Reading a Helical Binder Against a PIN-Family Toxin, One Mutation at a Time

The surface covered here is a shallow, mostly helical patch with a greasy middle and charged edges. Leucines, a proline and an alanine supply the grease. Acidic side chains sit beside them, lysines line one rim, and the chain's tail closes the other. The target is a putative PIN-family toxin from a Polynucleobacter toxin-antitoxin system, and the binder is a 78-residue helical miniprotein. The structures and effects described here are computed, not measured: plausible, but untested.

Target sequence: MTDIKPRLVLDTNVILDLLVFKDPTAEPIRLLLDAKLVDAVRSEASMLELIDVIQRPTFKLNQEEQAMILQAWKSVTRLLENAAMEPAPFTCRDLDDQVFLDMAYSIRPAMLLSKDLLVLELGAIAKTHGVEISNQYDRLQTLLG

Starting binder sequence: SEEERREFEELLRRDPVAFDVERRRIIKALFSGKLGGEEYRRQVARVRLMIEVARKLGDEGVYTEEEYDRNVRAAFRQ

In silico complex, binder last:
């Protein structure tokens, strides 16, 4: 028997809701992460994407704010090493999002939260491989027993 | 409040399963969309306090997160 927390992957847009926009509907997600009730993961590639995105002028974040956001994300996630990554047997038409599918597949059974319609289209096939994809934040209730 | 903090500290020391059950219950309620604005904010504050208490007691060596998680999962599993 293994002592396993529920496993969670957030795409970049969901991370932004949490840490940049601070969307009130995402607040319970932040509590879930801070309470360490889930095993949420990051990867090298997903961190590089987050770094690139928060540098964009549209977010109006200075370097100190960017560093605090990156540290906050690191503090609530576990690094999924590249050696542990497996390519998912289903492919997103948006290649920039494939990393999140691969991450969720690699730690299956897992939930992937994404707002991208092309990721969400894969929901049925992903589910047959142990990955639940959702854009509904309240689905996380199912992880709390 | 400082009184509520002490109550959560005692609960965690005395009954970590009950502490975890309550924390999970509140977070589930926050996801449900059924709490009004003032009640929502109150429950967020309560969970924040519980998280802070768990971190403090873990730092003091009273409980480790791994030991706590293992004991709670054992209590809920067959």
């Amino acid at each position: 028997m293994t002592d396993i927390k529920p496993r969670l992957v957030l795409d970049t847009n969901v991370i932004l809701d949490l840490l940049v926009f601070k969307d009130p509907t995402a607040e319970p997600i932040r509590l879930l992460l801070d309470a360490k009730l889930v095993d949420a993961v990051r990867s090298e590639a997903s961190m590089l994407e987050l770094i690139d995105v928060i540098q964009r002028p549209t977010f109006k974040l200075n370097q100190e704010e960017q560093a605090m956001i990156l540290q906050a994300w690191k503090s609530v996630t576990r690094l999924l090493e590249n050696a542990a990554m497996e390519p998912a047997p289903f492919t997103c038409r948006d290649l920039d999002d494939q990393v999140f599918l691969d991450m969720a597949y690699s730690i299956r059974p897992a939930m992937l939260l994404s707002k991208d319609l092309l990721v969400l289209e894969l929901g049925a096939i992903a589910k047959t491989h142990g990955v639940e994809i959702s854009n509904q934040y309240d689905r996380l209730q199912t992880l709390l027993g | 409040s400082e009184e509520e903090r002490r109550e959560f500290e005692e609960l965690l020391r005395r009954d970590p399963v009950a502490f975890d059950v309550e924390r999970r219950r509140i977070i589930k309620a926050l996801f449900s969309g059924k709490l009004g604005g003032e009640e929502y904010r109150r429950q967020v504050a309560r969970v924040r306090l519980m998280i802070e208490v768990a971190r403090k007691l873990g730092d003091e060596g009273v409980y480790t997160e791994e030991e706590y998680d293992r004991n709670v999962r054992a209590a809920f599993r067959q």

Three binder helices make the contact. On helix 2, I27 lies against target L31 and L144, L30 touches P28, and F31 spreads over P28, I29, Y137, D138, L140 and Q141. K28 rests on L144 and hydrogen-bonds to the backbone of G145. On helix 3, R48 forms salt bridges with E27 and D34, while V44, V47 and I51 surround L31. On helix 4, D69 pairs with K5, and R73 and R77 reach the target's first residues. This starting design is the first baseline.

The first variant combines R24A, F31I, S32D and R55W. It is predicted to bind far more weakly. In the baseline, R24 covers target L37, F31 fills its broad site, S32 only grazes Q141, and R55 has no steady contact. The model finds no reliable placement for the variant, so its new contacts can't be read. Smaller side chains at 24 and 31 may give up too much contact, but the four changes can't be separated.

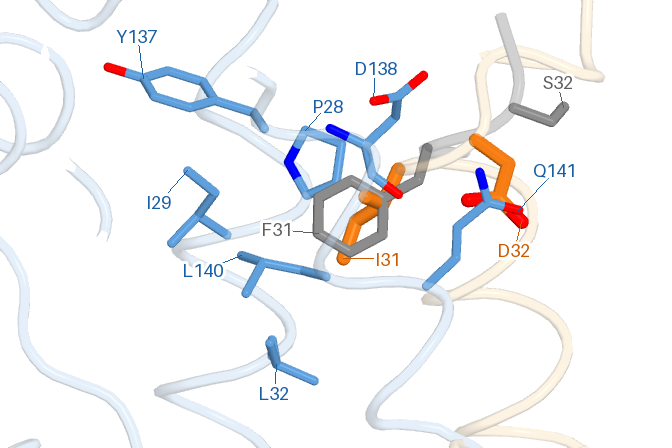
F31I and S32D laid onto the earlier design's pose, with the old side chains gray, the new ones orange, and target residues including P28, L140 and Q141 blue. Dashes in these pictures mark polar contacts in a single prediction; some don't hold up in repeat predictions, and the text doesn't count them.

Next come I27L, K28Y, F31W and R77V together. Predicted binding is far weaker, and again no dependable pose emerges. The mutations touch the contact with L31 and L144, the hydrogen bond to G145, the wide F31 site, and R77, which lies on M1 and hydrogen-bonds to the backbone of T2. Tyrosine and valine can't replace the positive charges of K28 and R77, which may matter, though nothing here isolates them.

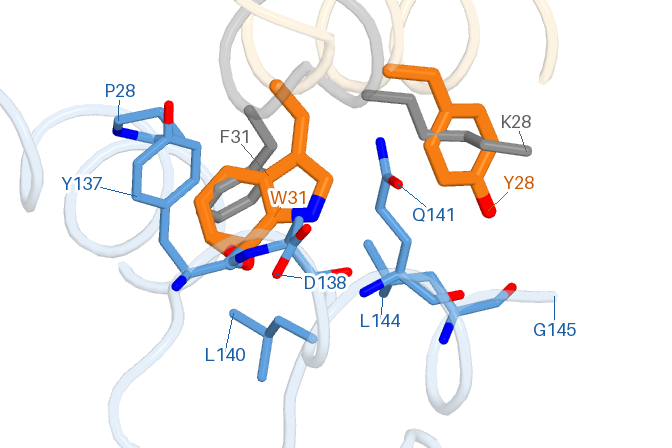
F31W and K28Y, with target residues including P28, L140, L144 and G145.

R24Y is tested alone. The variant is inferior by a wide margin. R24 sits over L37 in the baseline, and with tyrosine there the model no longer commits to a binding pose. Since nothing else changes, the loss belongs to this mutation. A bulky aromatic ring may fit poorly in this spot.

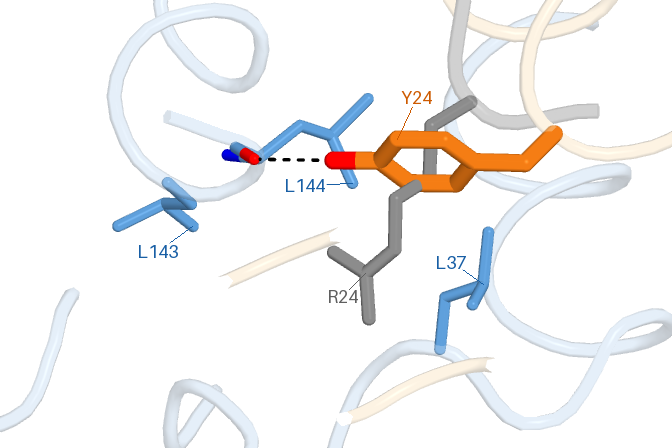
R24Y beside target L37, L143 and L144.

Another variant carries D20E, F31Y, Y40W and R77E. It is far inferior by the score, with no trustworthy interface to inspect. D20 only brushes L37, so D20E alters a marginal contact. Y40W removes the tyrosine that hydrogen-bonds to the backbone of P24, F31Y adds a polar group at a largely greasy site, and R77E reverses a charge near the target's first residues. Any of these could hurt, and the contacts don't say which does.

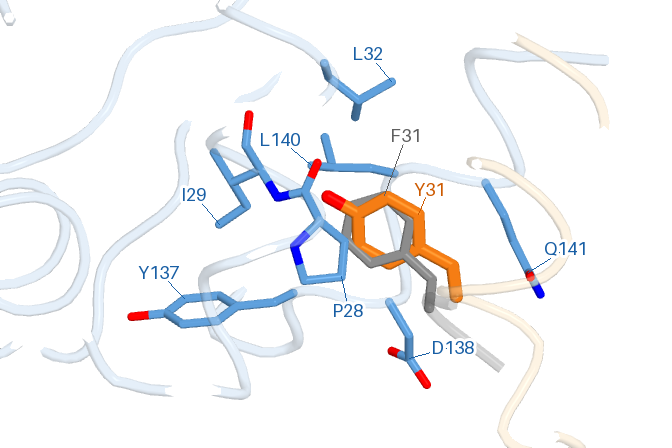
F31Y at its site among target P28, I29, Y137, D138, L140 and Q141.

K28L, E65D, D69H and R70Y are made together. Predicted binding drops by a large amount, although this time the contacts can be read. L28 still covers L144 and adds Q141, but the hydrogen bond to G145 is gone. D65 gains a salt bridge with K36. H69 gives up the salt bridge with K5 and instead touches K5, K36 and L37, with a hydrogen bond to the backbone of K36. Y70, like R70, has no steady contact. Elsewhere, V44 loses L31, and I27 trades L144 for L32. The lost polar links at 28 and 69 may outweigh the gains, but the variant doesn't isolate either.

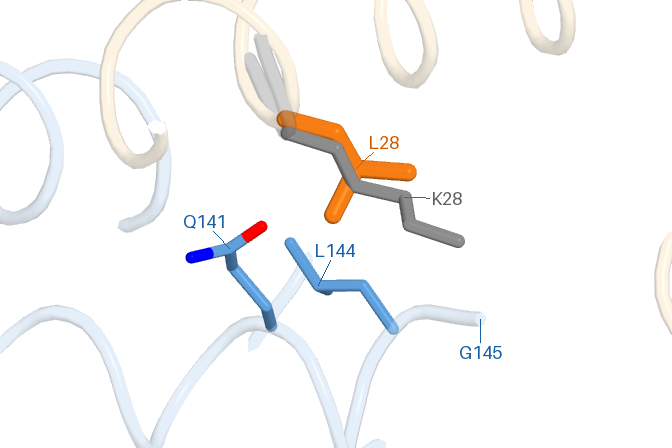
K28L beside target Q141, L144 and G145.

F31L stands alone in the next variant. Its predicted binding is essentially unchanged, so the baseline stays. Leucine keeps P28, L140 and Q141 but lets go of I29, Y137 and D138. Apparently a smaller greasy side chain can serve here, and the aromatic ring isn't essential.

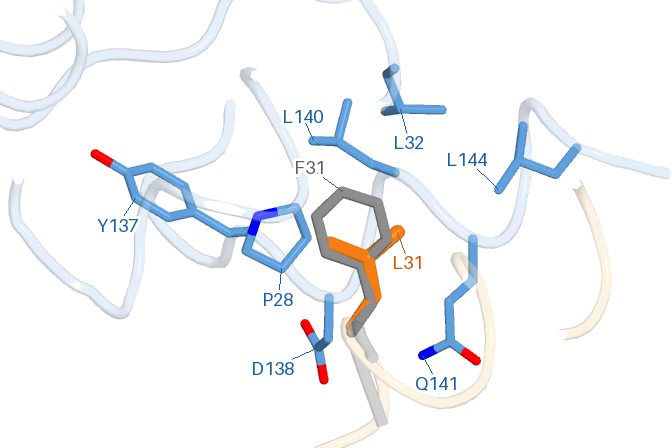
F31L against target P28, L140 and Q141.

One position earlier, L30F is the only mutation. It is predicted to bind far more weakly. L30 makes a compact contact with P28, and the phenylalanine variant has no confident placement. The added bulk may not be accommodated, a sharp contrast with the tolerance next door.

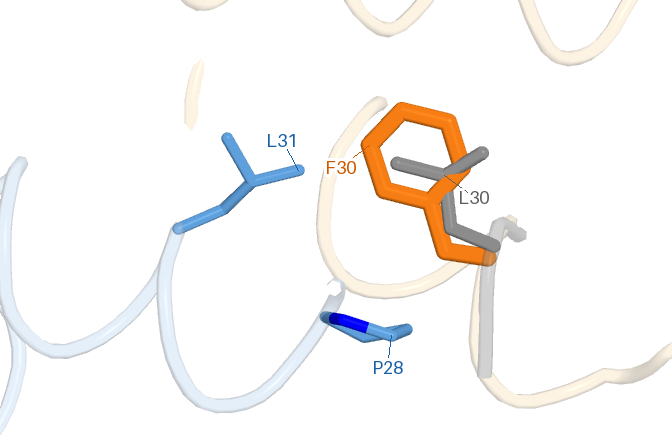
L30F beside target P28 and L31.

S32K leaves the score about where it was, so the baseline holds. Serine and lysine alike merely skim Q141. In the model, E65 also loses its contact with K36 and D69 its salt bridge with K5, yet the ranking hardly responds. The contacts don't explain why those losses cost so little.

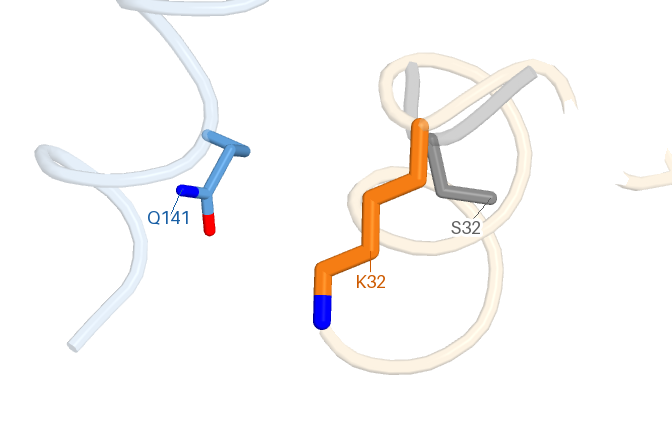
S32K near target Q141.

With R77Q, there is no meaningful change either. R77 lies on M1 and hydrogen-bonds to the backbone of T2, whereas Q77 has no steady contact. That arginine's reach toward the end of the target seems to contribute little on its own in this baseline.

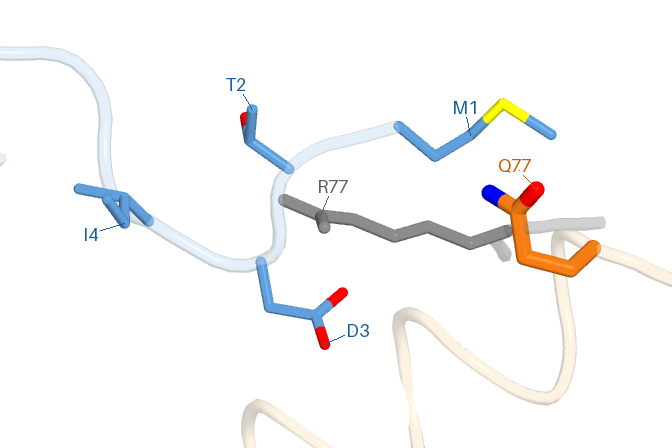
R77Q near target M1, T2, D3 and I4.

R24V returns to the site over L37. The variant is far inferior to the baseline, and the model gives no confident interface. Valine is greasy, like L37, so being hydrophobic is evidently not enough here. Its short side chain may reach less well than arginine's long one.

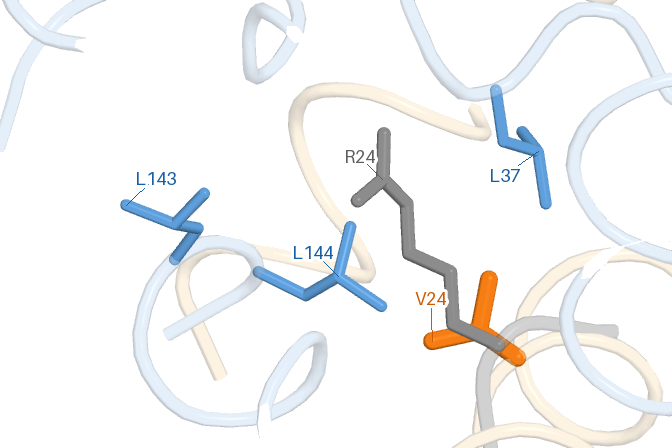
R24V beside target L37, L143 and L144.

E65L scores level with the baseline, which remains in place. E65 touches K36, while L65 has no steady contact. Losing an acidic neighbor to a lysine might be expected to hurt, but this one appears to be peripheral.

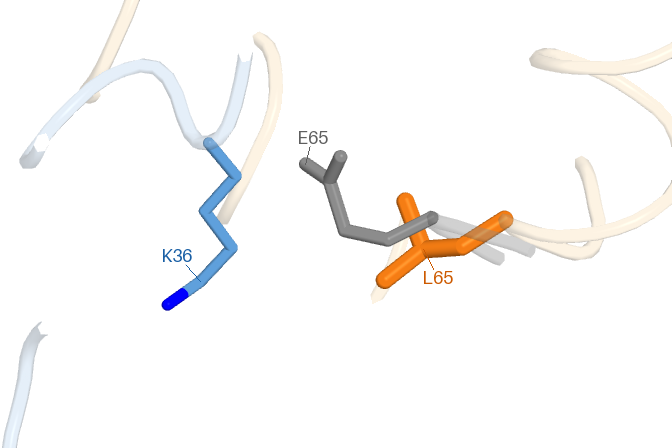
E65L near target K36.

R70Y, seen earlier in a group, is now tried alone. Predicted binding is much the same. Neither arginine nor tyrosine makes a steady contact with the target, which fits the flat result.

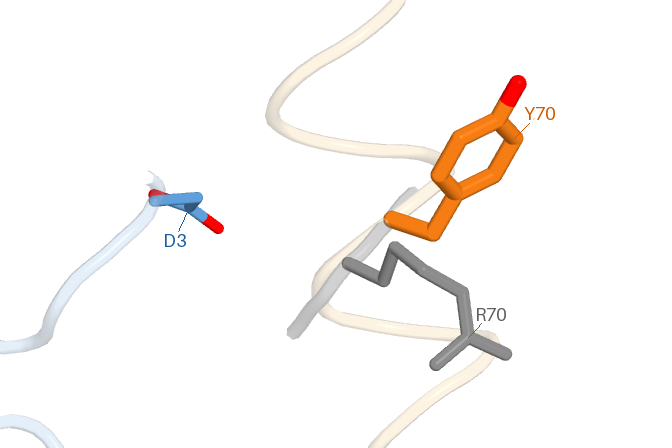
R70Y, with target D3 as the nearby residue.

S32A also leaves the prediction roughly level. Alanine skims Q141 just as serine does, so the serine's hydroxyl appears to do little for binding.

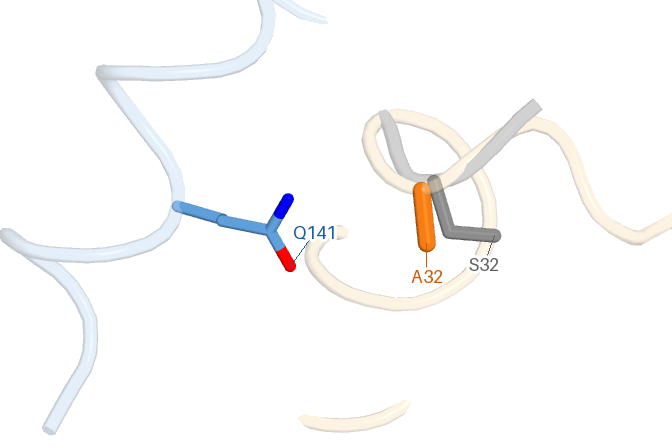
S32A near target Q141.

R23M, R24P, R48W and E65Y go in together. The variant is predicted to bind far more weakly, even though several contacts survive. M23 still covers A35, but P24 loses L37. W48 swaps the salt bridges with E27 and D34 for a hydrogen bond to E27 and contacts with R30, L31 and D34. Y65 gains hydrogen bonds to K5 and to the backbone of K36, while D69 loses its salt bridge with K5. Proline tends to disrupt helices, which makes R24P a plausible problem, though not a proven one.

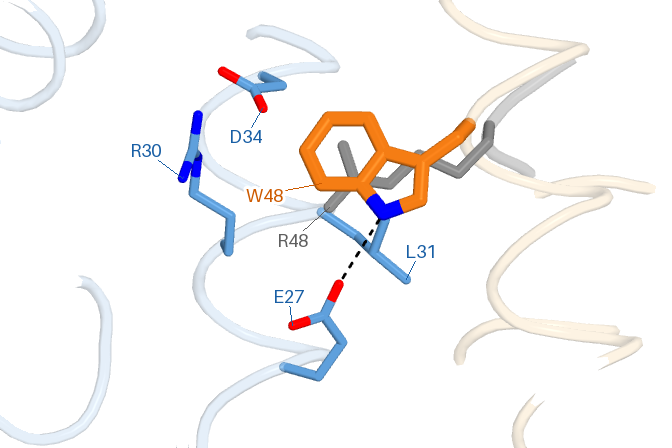
R48W among target E27, R30, L31 and D34.

The next group is R24A, F31L, R73D and R77K. Predicted binding is far weaker, with no pose solid enough to interpret. F31L is neutral by itself on this baseline, so the trouble probably involves its companions. R73 lies against D3, and R73D places a negative charge near another, a likely source of repulsion. R24A shortens the side chain that covers L37, so it remains a suspect too.

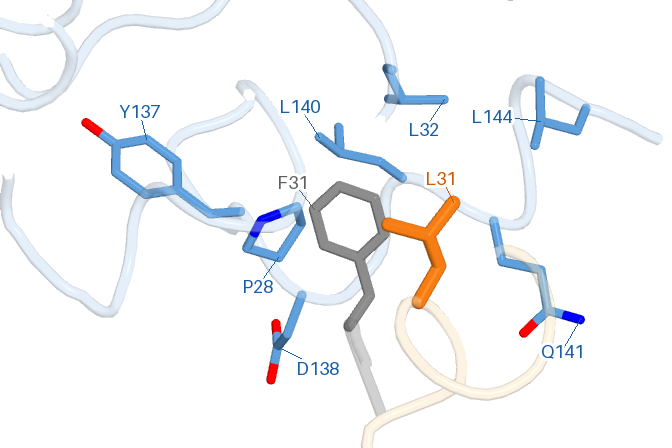
F31L in this variant, with target residues including P28, L140 and Q141.

D20Q, F31L, R48E and E65D make up another group. This variant is superior by the score and becomes the new baseline, so all four mutations carry forward. L31 keeps P28, L140 and Q141. Q20 only grazes L37, as D20 does, and D65 has no steady contact. E48 loses the salt bridges with E27 and D34 and sits near E27 with like charge, but gains a salt bridge with R30. Around them, R23 gains a hydrogen bond to the backbone of A35, R24 shifts from L37 to L144, and Y40 loses its hydrogen bond to P24. The new pairing with R30 may help, but the gain belongs to the group.

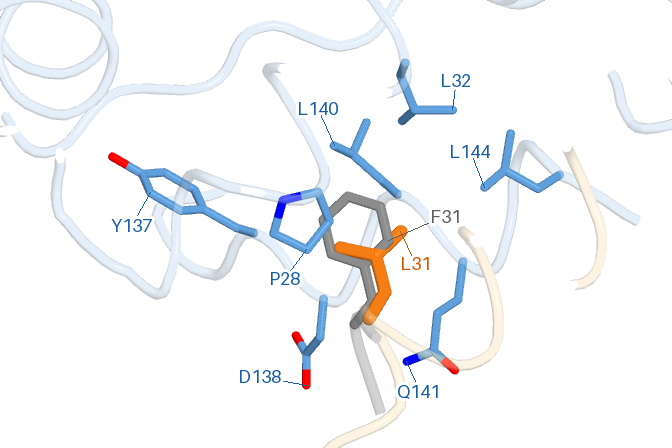
F31L in this variant, with target residues including P28, L140 and Q141.

On this new baseline, L30Y, V47Y, D69Y and V72W are combined. Predicted binding is far weaker, and no reliable pose appears. L30 and V47 are compact contacts for P28 and L31, D69 pairs with K5, and V72 rests on K5 and L37. Four aromatic side chains add a lot of bulk, and D69Y also removes a negative charge facing a lysine. Which change does the most damage is unknown.

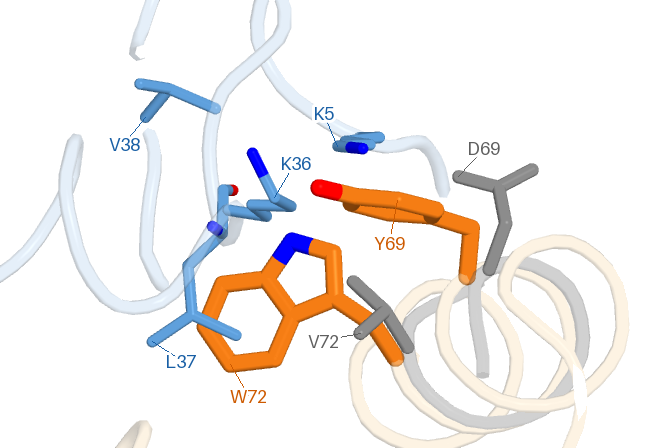
D69Y and V72W laid onto the earlier design's pose, with target K5, K36, L37 and V38.

I27V is a single, small trim. The variant is plainly weaker by prediction. I27 touches L31 and L32, whereas V27 loses L31 and touches L32, L37 and L144. More neighbors don't mean a better score here; the shorter side chain may simply fill the site around L31 less well.

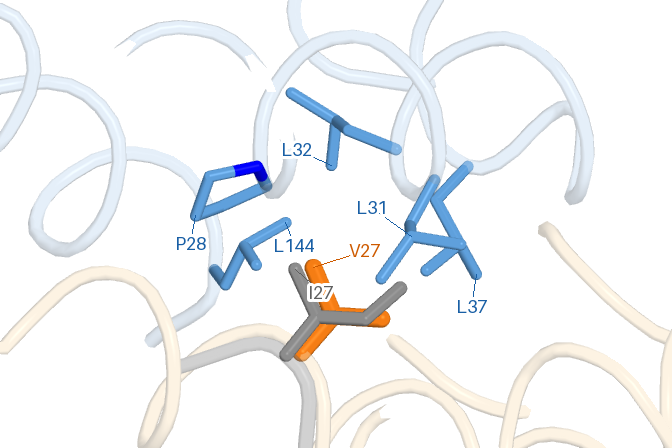
I27V among target L31, L32, L37 and L144.

R24I is made alone on the same baseline. It is predicted to bind more tightly, and the mutation is kept. R24 touches L144 and hydrogen-bonds to its backbone; I24 gives that up and settles on L37, a natural greasy partner. R73 also gains a salt bridge with D3, and R77 now touches I4, while K28 loses Q141 and L30 loses P28. Isoleucine is longer than valine, which may help, but R24V was tried on the older baseline, so the two aren't a clean comparison.

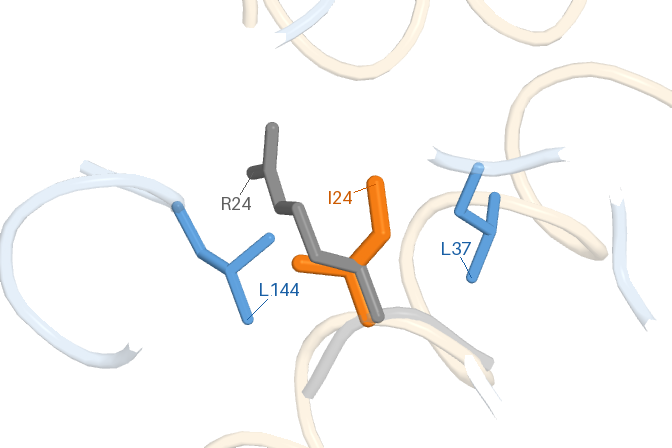
R24I beside target L37 and L144.

The best design overall is this R24I variant, which carries D20Q, R24I, F31L, R48E and E65D. Its predicted binding is far stronger than that of the starting design.

Final binder sequence: SEEERREFEELLRRDPVAFQVERIRIIKALLSGKLGGEEYRRQVARVELMIEVARKLGDEGVYTDEEYDRNVRAAFRQ

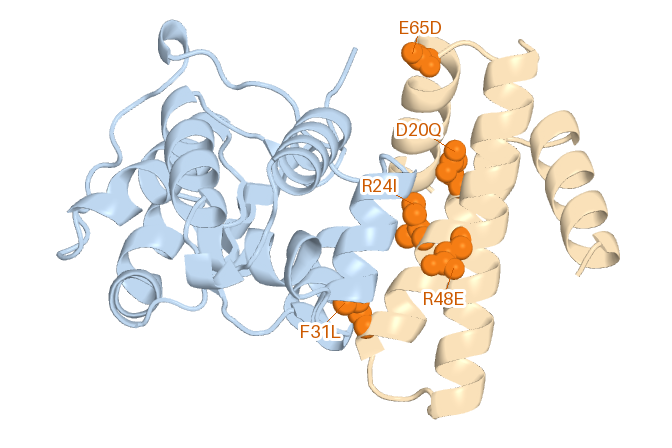
The whole final complex, with the target pale blue, the binder pale orange, and the side chains that differ from the start shown as orange spheres.

What does this target want from a binder? The predictions favor a compact, greasy center. Isoleucine at 27 suits L31 and L32 better than valine does. Leucine at 31 is enough to cover P28, L140 and Q141, while every variant with isoleucine, tyrosine or tryptophan there loses, always in company. At 30, leucine is favored over phenylalanine. V44, V47 and I51 complete the cover around L31 and A35.

Position 24 is the most exacting. Isoleucine over L37 is best in the final setting, while tyrosine and valine each fail alone in the original one, and alanine and proline appear only in losing groups.

Around the rim, charge should answer charge. The final model pairs D69 with K5, R73 with D3, R41 with E27 and E48 with R30, and K28 hydrogen-bonds to the backbone of G145. Groups that alter K28 or D69 all lose, which argues, without proving it, for leaving both alone. Positions 32, 65, 70 and 77 each tolerate at least one single swap and are poor places to look for large gains. The predictions advise against extra bulk at 30, and suggest caution with aromatic side chains elsewhere in the core and with matching charges near D3.